User: The target is bis(5'-nucleosyl)-tetraphosphatase (symmetrical): MKTDSIIEYIEKNLSEKRLRHTYGVRDTAVMLAEIYGEDKEKAETAALFHDMLKGRDSETLNAYVREFGLEDKYIDNPNLAHGKIAAILMERDYGITDRDIINAVSYHTTGRAGMSLLEKIIYIADASEPGRNYPGVERLRSEMKTDIDSAVLAALESTIKLVSDEGKFLDDDTVKARDYLLERKTKDD

The starting minibinder is: MKYFFFFRYMDPIEQQIKAWAAYFAEYVANGKTKEEAYEIVEKSDPESKEIILKGFELFLKEEEAKQ

Predicted structure:
């Protein structure tokens, strides 16, 4: 019944636009799970939770950061903090203990080195759900259906370039995620 | 530019508008007209059109600022 509980929560607490995004991510993640042989229920669960705290103000998220003892880099940084906090609330308030599902939510903004298939699915579904609208999105949607690692690598490289060009904070996990995938693509199995 | 441009770390709507503005700037720099660029807005799906139009408007504003 954890799916029913999170649906009730997001229907009540997310704006209409954010709710559409969340359902778009769910549908995209389930489709990718079917393509790549991942557990569809895990993909649905991670997608439904990933943005549960989106739209909360910085002071609300800062209070969670302090309560949970998260690193200072998350203070006044809701775009990085929300997934980390959601992952903790998933276990505390919803009893979800599957580390793969938790990590898919926790790392959905930054990625990490050695992402699981589920983590990659959530990462790329967040960037590619039907409501996303940017010049390269159709190419990403096509590539993710045939080579999810290449799609995820491309999204990570684009993120690193833009964040660096804007002079904004770049989490080491994003660089490590990119480096891990790049190394694997240049090696034999 | 080959990959655009969905970027975690910032507001997604702002990022998408900026990505379209950069796309239009490159499109025109590569020899297309602003009228040809606007045709991309006109041909876009109704659901996409608002963000693409805001990107085009941002591109025009930035071009005028260079005058």
């Amino acid at each position: 019944m954890k799916t029913d509980s999170i649906i009730e929560y997001i229907e009540k607490n997310l704006s209409e636009k954010r709710l559409r995004h969340t359902y778009g991510v769910r549908d995209t993640a389930v489709m990718l799970a079917e393509i790549y042989g991942e557990d569809k229920e895990k993909a649905e669960t991670a997608a439904l939770f990933h943005d549960m705290l989106k739209g909360r103000d910085s002071e609300t998220l800062n209070a969670y950061v302090r309560e949970f003892g998260l690193e200072d880099k998350y203070i006044d940084n809701p775009n990085l903090a929300h997934g980390k906090i959601a992952a903790i609330l998933m276990e505390r308030d919803y009893g979800i203990t599957d580390r793969d599902i938790i990590n898919a939510v926790s790392y959905h903004t930054t990625g990490r080195a050695g992402m699981s298939l589920l983590e990659k699915i959530i990462y790329i579904a967040d960037a590619s759900e039907p409501g996303r609208n940017y010049p390269g999105v159709e190419r990403l949607r096509s590539e993710m259906k045939t080579d999810i690692d290449s799609a995820v690598l491309a999204a990570l490289e684009s993120t690193i370039k833009l964040v660096s060009d804007e002079g904004k904070f770049l989490d080491d996990d994003t660089v490590k995620a990119r480096d891990y995938l790049l190394e694997r693509k240049t090696k034999d199995d | 530019m080959k990959y655009f441009f969905f970027f975690r770390y910032m507001d997604p709507i702002e990022q998408q508008i900026k990505a379209w503005a950069a796309y239009f700037a490159e499109y025109v720099a590569n020899g297309k007209t602003k009228e040809e660029a606007y045709e991309i807005v006109e041909k876009s799906d109704p659901e996409s059109k608002e963000i693409i139009l805001k990107g085009f408007e941002l591109f025009l504003k930035e071009e005028e600022a260079k005058q």

Where do they meet?

Reply: A binder loop lays Phe6 against target Ala127, Arg132 and Tyr134, Phe7 against target Thr159 and Leu162, and Arg8 against target Thr109 and Tyr123. Binder Tyr9 sits among target Leu80, Val163 and Leu170. The binder's first helix brings Gln16, Trp20 and Tyr23 to the target loop spanning Asn133 to Pro135. All structures and binding outcomes here are computed, not measured.

User: What do the binder substitutions p.Tyr3Lys and p.Arg8Lys do?

Reply: Predicted binding is essentially unchanged, so the starting sequence remains the working design. Binder Lys8 keeps arginine's packing against target Thr109 and Tyr123 and forms a salt bridge with target Asp126. Binder Lys3 approaches the similarly charged target Lys161, which might offset any gain.

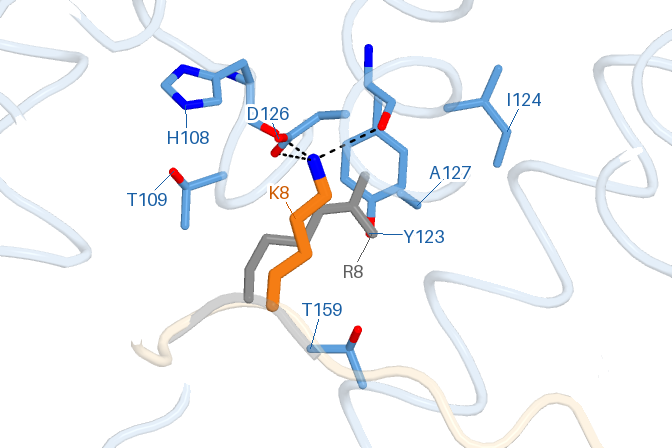
Binder p.Arg8Lys near target Thr109, Tyr123 and Asp126, with the old side chain gray, the new one orange and the target blue. These views use one predicted model apiece and draw its polar contacts as dashes; only those that persist from model to model count as bonds in the text.

User: What about p.Phe4Trp with p.Pro12Leu?

Reply: This step is predicted to weaken binding and is dropped. Binder Phe4 only grazes the target around Pro135, and binder Pro12 brushes target Arg132. The variant cannot be placed reliably, so contacts offer no explanation.

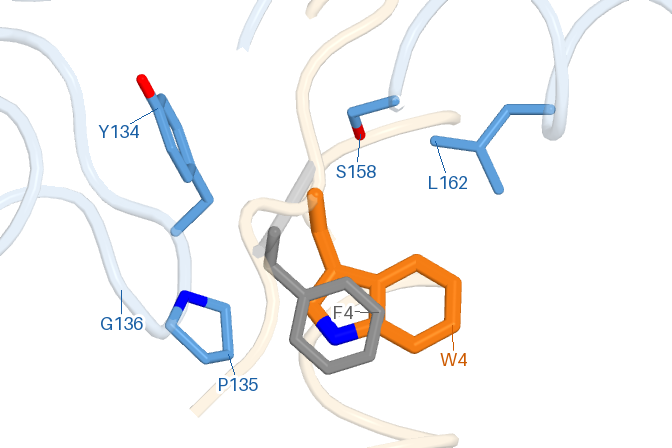
Binder p.Phe4Trp near target Tyr134, Pro135 and Gly136.

User: And p.Phe6Trp with p.Ile52Tyr?

Reply: Binding is expected to stay level, and neither is kept. Binder Trp6 meets the same target residues as phenylalanine, suggesting the larger ring adds little. In the binder's third helix, Tyr52 only skims target Asn133, where isoleucine packs.

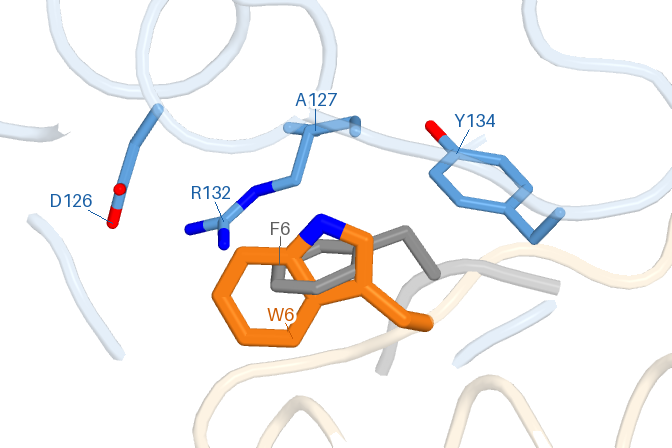
Binder p.Phe6Trp near target Ala127, Arg132 and Tyr134.

User: How do p.Phe5Tyr and p.Ile13Glu fare?

Reply: They are predicted to strengthen binding, and both enter the working design. Binder Ile13 has no stable partner, whereas Glu13 forms a salt bridge with target Lys17. Binder position 5 touches lightly with either ring, so the charge pair seems the likelier cause, though neither substitution is tested alone.

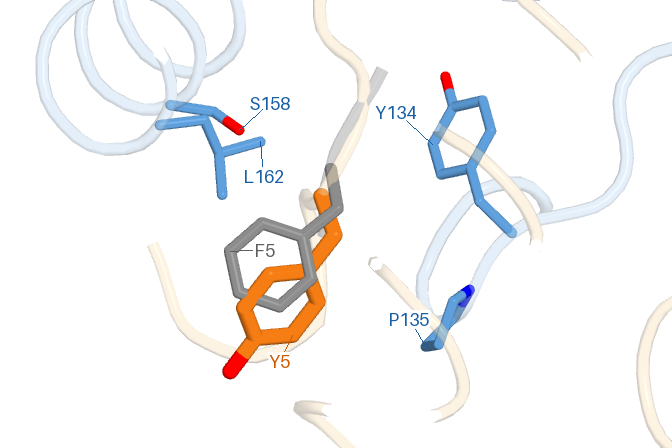
Binder p.Phe5Tyr near target Tyr134, Pro135, Ser158 and Leu162.

User: What follows from p.Arg8Leu and p.Gln16Asn?

Reply: Weaker binding is predicted, so both are discarded. Binder Leu8 still packs but cannot supply arginine's hydrogen bonds to target Tyr123 or its current salt bridge with target Asp126. The shorter binder Asn16 holds target Asn133 but loses target Tyr134. Either loss could matter.

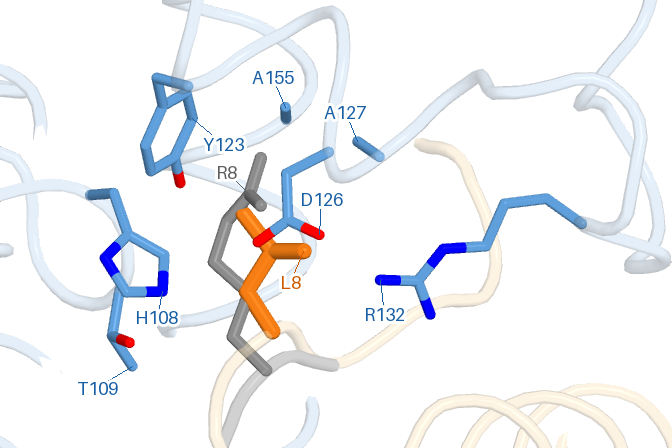
Binder p.Arg8Leu near target Tyr123, Asp126 and Ala127.

User: And p.Tyr5Met alone?

Reply: It leaves predicted binding about the same, and binder Tyr5 stays. Both side chains merely brush target Tyr134 and Ser158, which suggests a tolerant position.

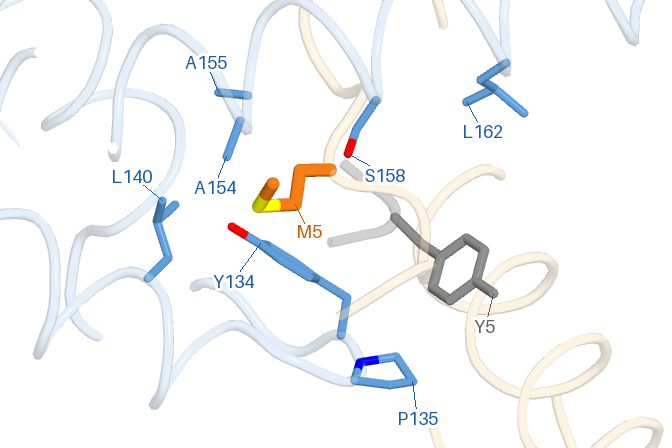
Binder p.Tyr5Met near target Tyr134, Pro135 and Ser158.

User: What happens with p.Met10Leu and p.Pro12Ser?

Reply: Together they are predicted to weaken binding greatly and are rejected. Beforehand, binder Met10 rests against target Lys168, and binder Pro12 lightly touches target Arg132. No dependable arrangement emerges afterward. Proline may steady the start of the binder's first helix, but the cause is unresolved.

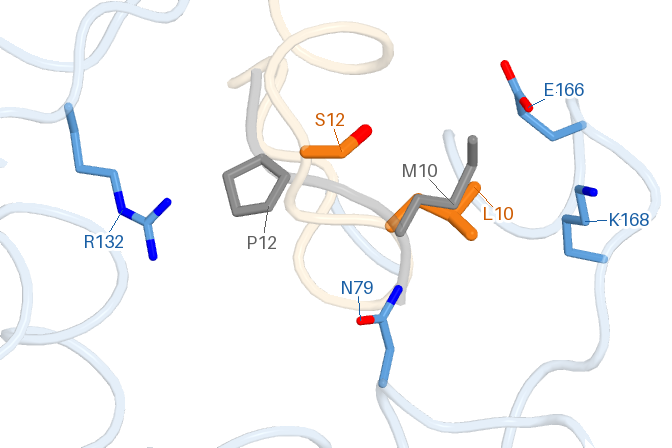
Binder p.Met10Leu and p.Pro12Ser near target Asn79, Arg132 and Lys168.

User: What about p.Met1Val with p.Tyr9Asn?

Reply: The pair is predicted to weaken binding, so the working design stands. Binder Asn9 keeps the backbone hydrogen bond to target Asn79, but loses tyrosine's packing around target Leu80, Val163 and Leu170 and its hydrogen bonds to target Asp171 and Thr174. Binder position 1 hardly engages either way, making the missing ring the probable cause.

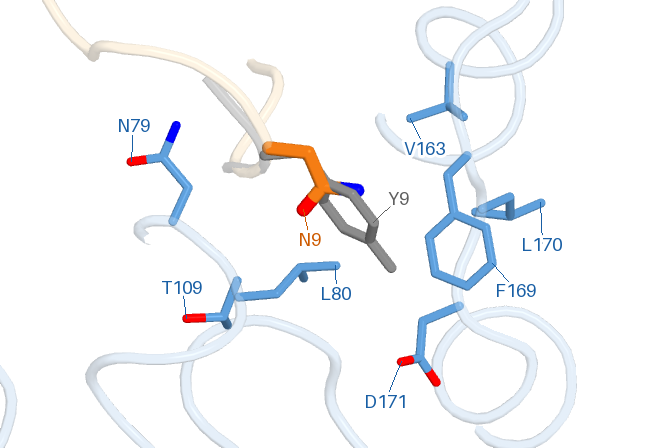
Binder p.Tyr9Asn near target Asn79, Leu80, Val163 and Leu170.

User: And p.Tyr3Glu with p.Gln16Asp?

Reply: This step is predicted to strengthen binding greatly, and both carry forward. Binder position 3 trades packing on target Pro135 for a salt bridge with target Arg139. Binder Asp16 pairs with target Arg132 while retaining the hydrogen bond to target Asn133's backbone. Matching acids to arginines plausibly explains the gain, though their shares cannot be separated.

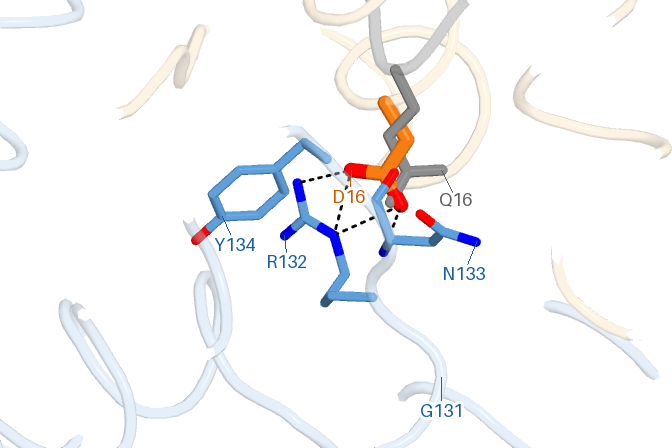
Binder p.Gln16Asp near target Arg132, Asn133 and Tyr134.

User: What does p.Gln15Glu do?

Reply: It is predicted to strengthen binding and joins the working design. A hydrogen bond from the binder's first helix to target Arg132 becomes a salt bridge. The side chains are similar in size, so charge probably accounts for it, although packing also shifts elsewhere.

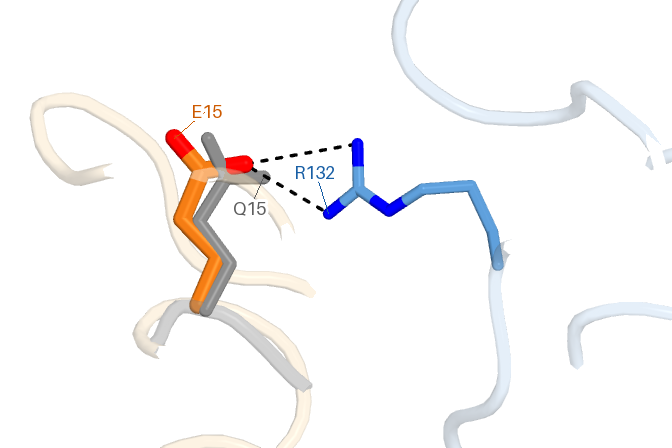
Binder p.Gln15Glu beside target Arg132.

User: How about p.Lys2Ala and p.Asp11Ile?

Reply: They are predicted to weaken binding sharply, and neither is retained. Binder Ala2 loses lysine's packing against target Lys161. Binder Asp11 forms salt bridges with target Arg18 and Lys54, whereas isoleucine only packs against the latter. Leaving those positive charges unpaired is probably the larger cost.

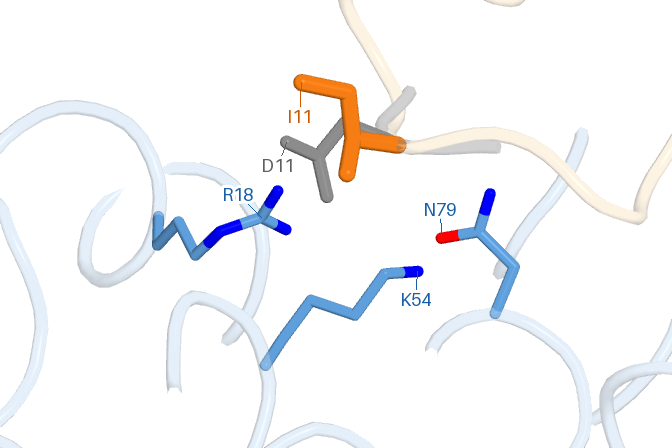
Binder p.Asp11Ile near target Arg18, Lys54 and Asn79.

User: And p.Glu3Lys with p.Phe6Thr?

Reply: Binding is predicted to weaken, so both are set aside. Reversing the charge at binder position 3 replaces the salt bridge to target Arg139 with a backbone hydrogen bond. The smaller binder Thr6 loses packing on target Ala127 and backbone hydrogen bonds with target Thr159. Both may contribute.

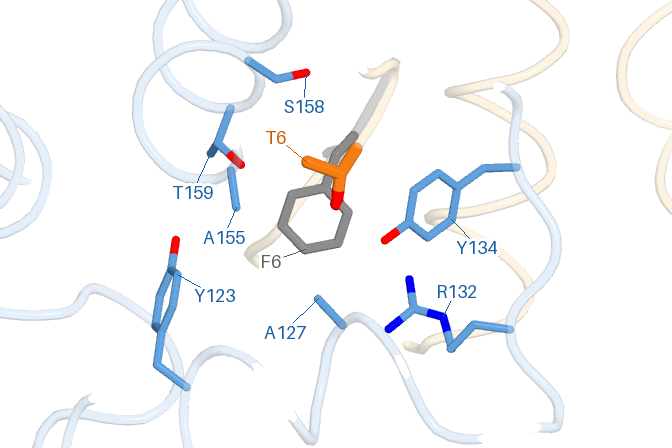
Binder p.Phe6Thr near target Ala127, Tyr134, Ala155 and Thr159.

User: What comes of p.Tyr5Phe?

Reply: No real change in binding is predicted, and tyrosine remains. Either ring packs against target Pro135, and the backbone hydrogen bond to that residue persists. The hydroxyl looks dispensable, supporting binder Glu13 as the source of the earlier gain.

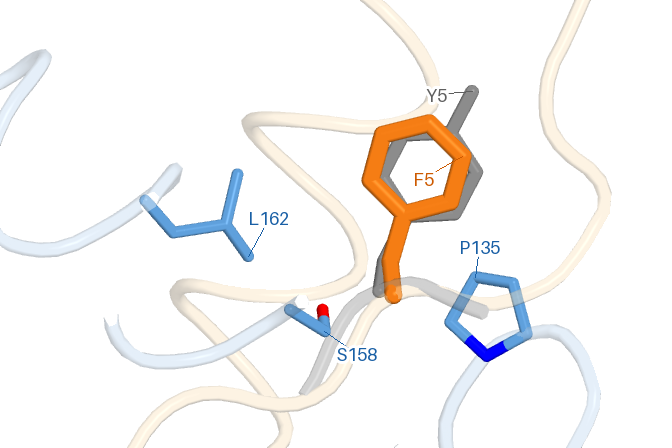
Binder p.Tyr5Phe near target Pro135, Ser158 and Leu162.

User: What about p.Phe4Tyr with p.Ala19Gly?

Reply: These are predicted to strengthen binding, and the working design takes both. Binder Tyr4 keeps packing against target Gly136, Leu140 and Ala154, adds target Arg139, and hydrogen-bonds through its backbone to target Ser158. Binder position 19 only grazes target Pro135 before and after. The contacts point toward the tyrosine without isolating it.

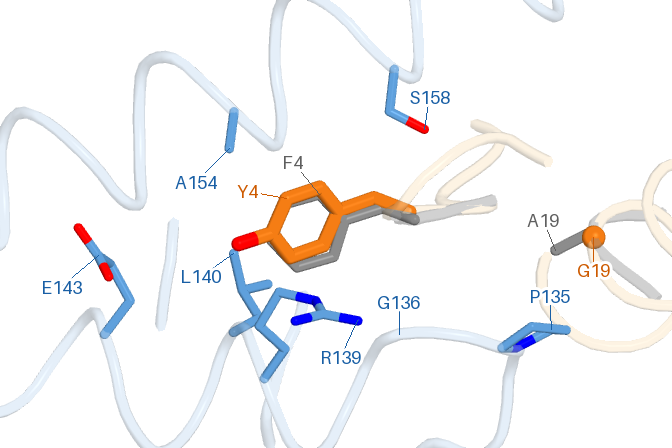
Binder p.Phe4Tyr and p.Ala19Gly near target Pro135, Arg139, Leu140 and Ser158.

User: And p.Lys2Gly with p.Phe7Tyr?

Reply: Predicted binding holds steady, so neither is adopted. Binder Tyr7 preserves packing against target Leu162, Val163 and Glu166 and adds a hydrogen bond to that glutamate. Binder Gly2 gives up contact with target Lys161 and Leu162. The effects may cancel, or both may be small.

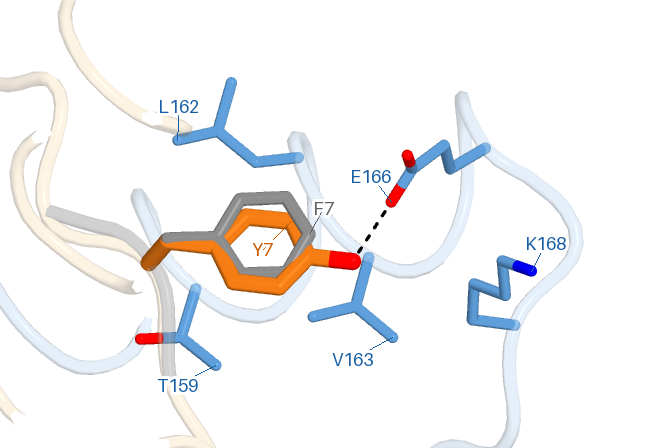
Binder p.Phe7Tyr near target Leu162, Val163 and Glu166.

User: What does p.Pro12Ala do?

Reply: It makes little difference to predicted binding, and proline stays. Binder Ala12 keeps contact with target Arg132 but loses target His21. Proline therefore seems inessential here, so the earlier setbacks with leucine and serine may reflect those particular side chains or their partner substitutions.

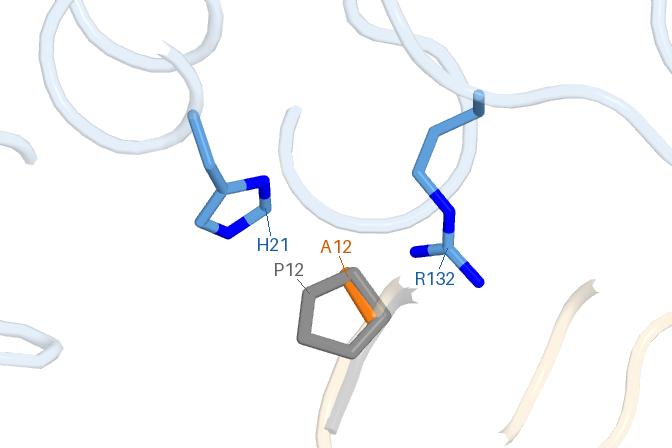
Binder p.Pro12Ala near target His21 and Arg132.

User: Which design is best overall?

Reply: The working design carrying p.Tyr3Glu, p.Phe4Tyr, p.Phe5Tyr, p.Ile13Glu, p.Gln15Glu, p.Gln16Asp and p.Ala19Gly is predicted to bind far more strongly than the start, with a confidently modelled interface. Its sequence is: MKEYYFFRYMDPEEEDIKGWAAYFAEYVANGKTKEEAYEIVEKSDPESKEIILKGFELFLKEEEAKQ

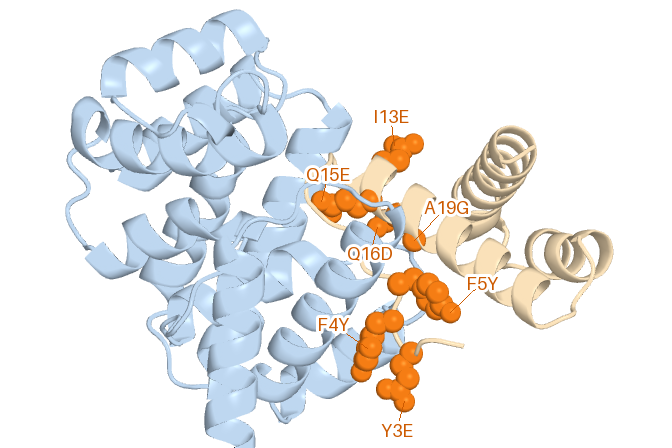
The final complex, with the target pale blue, the binder pale orange and side chains that differ from the start as orange spheres.

User: What does this target want from a binder?

Reply: The predictions favor acids facing its basic residues: binder Glu3 by target Arg139, binder Asp11 by target Arg18 and Lys54, binder Glu13 by target Lys17, and binder Glu15 and Asp16 by target Arg132.

They also favor aromatic rings at binder loop positions 4, 6, 7 and 9, with tyrosine at 9 providing both packing and hydrogen bonds, and a positive side chain at 8 facing target Asp126. Binder Trp20 and Tyr23 cover target Pro135, though neither is varied. Binder position 5 accepts phenylalanine, tyrosine or methionine, and 12 tolerates alanine.

The predictions argue against small polar residues at binder positions 6 and 9, hydrophobic replacements for the charges at 8 and 11, and lysine in place of Glu3. Tryptophan at 4, leucine at 10, and leucine or serine at 12 are also suspect. Each warning comes from paired substitutions, so individual blame remains an inference.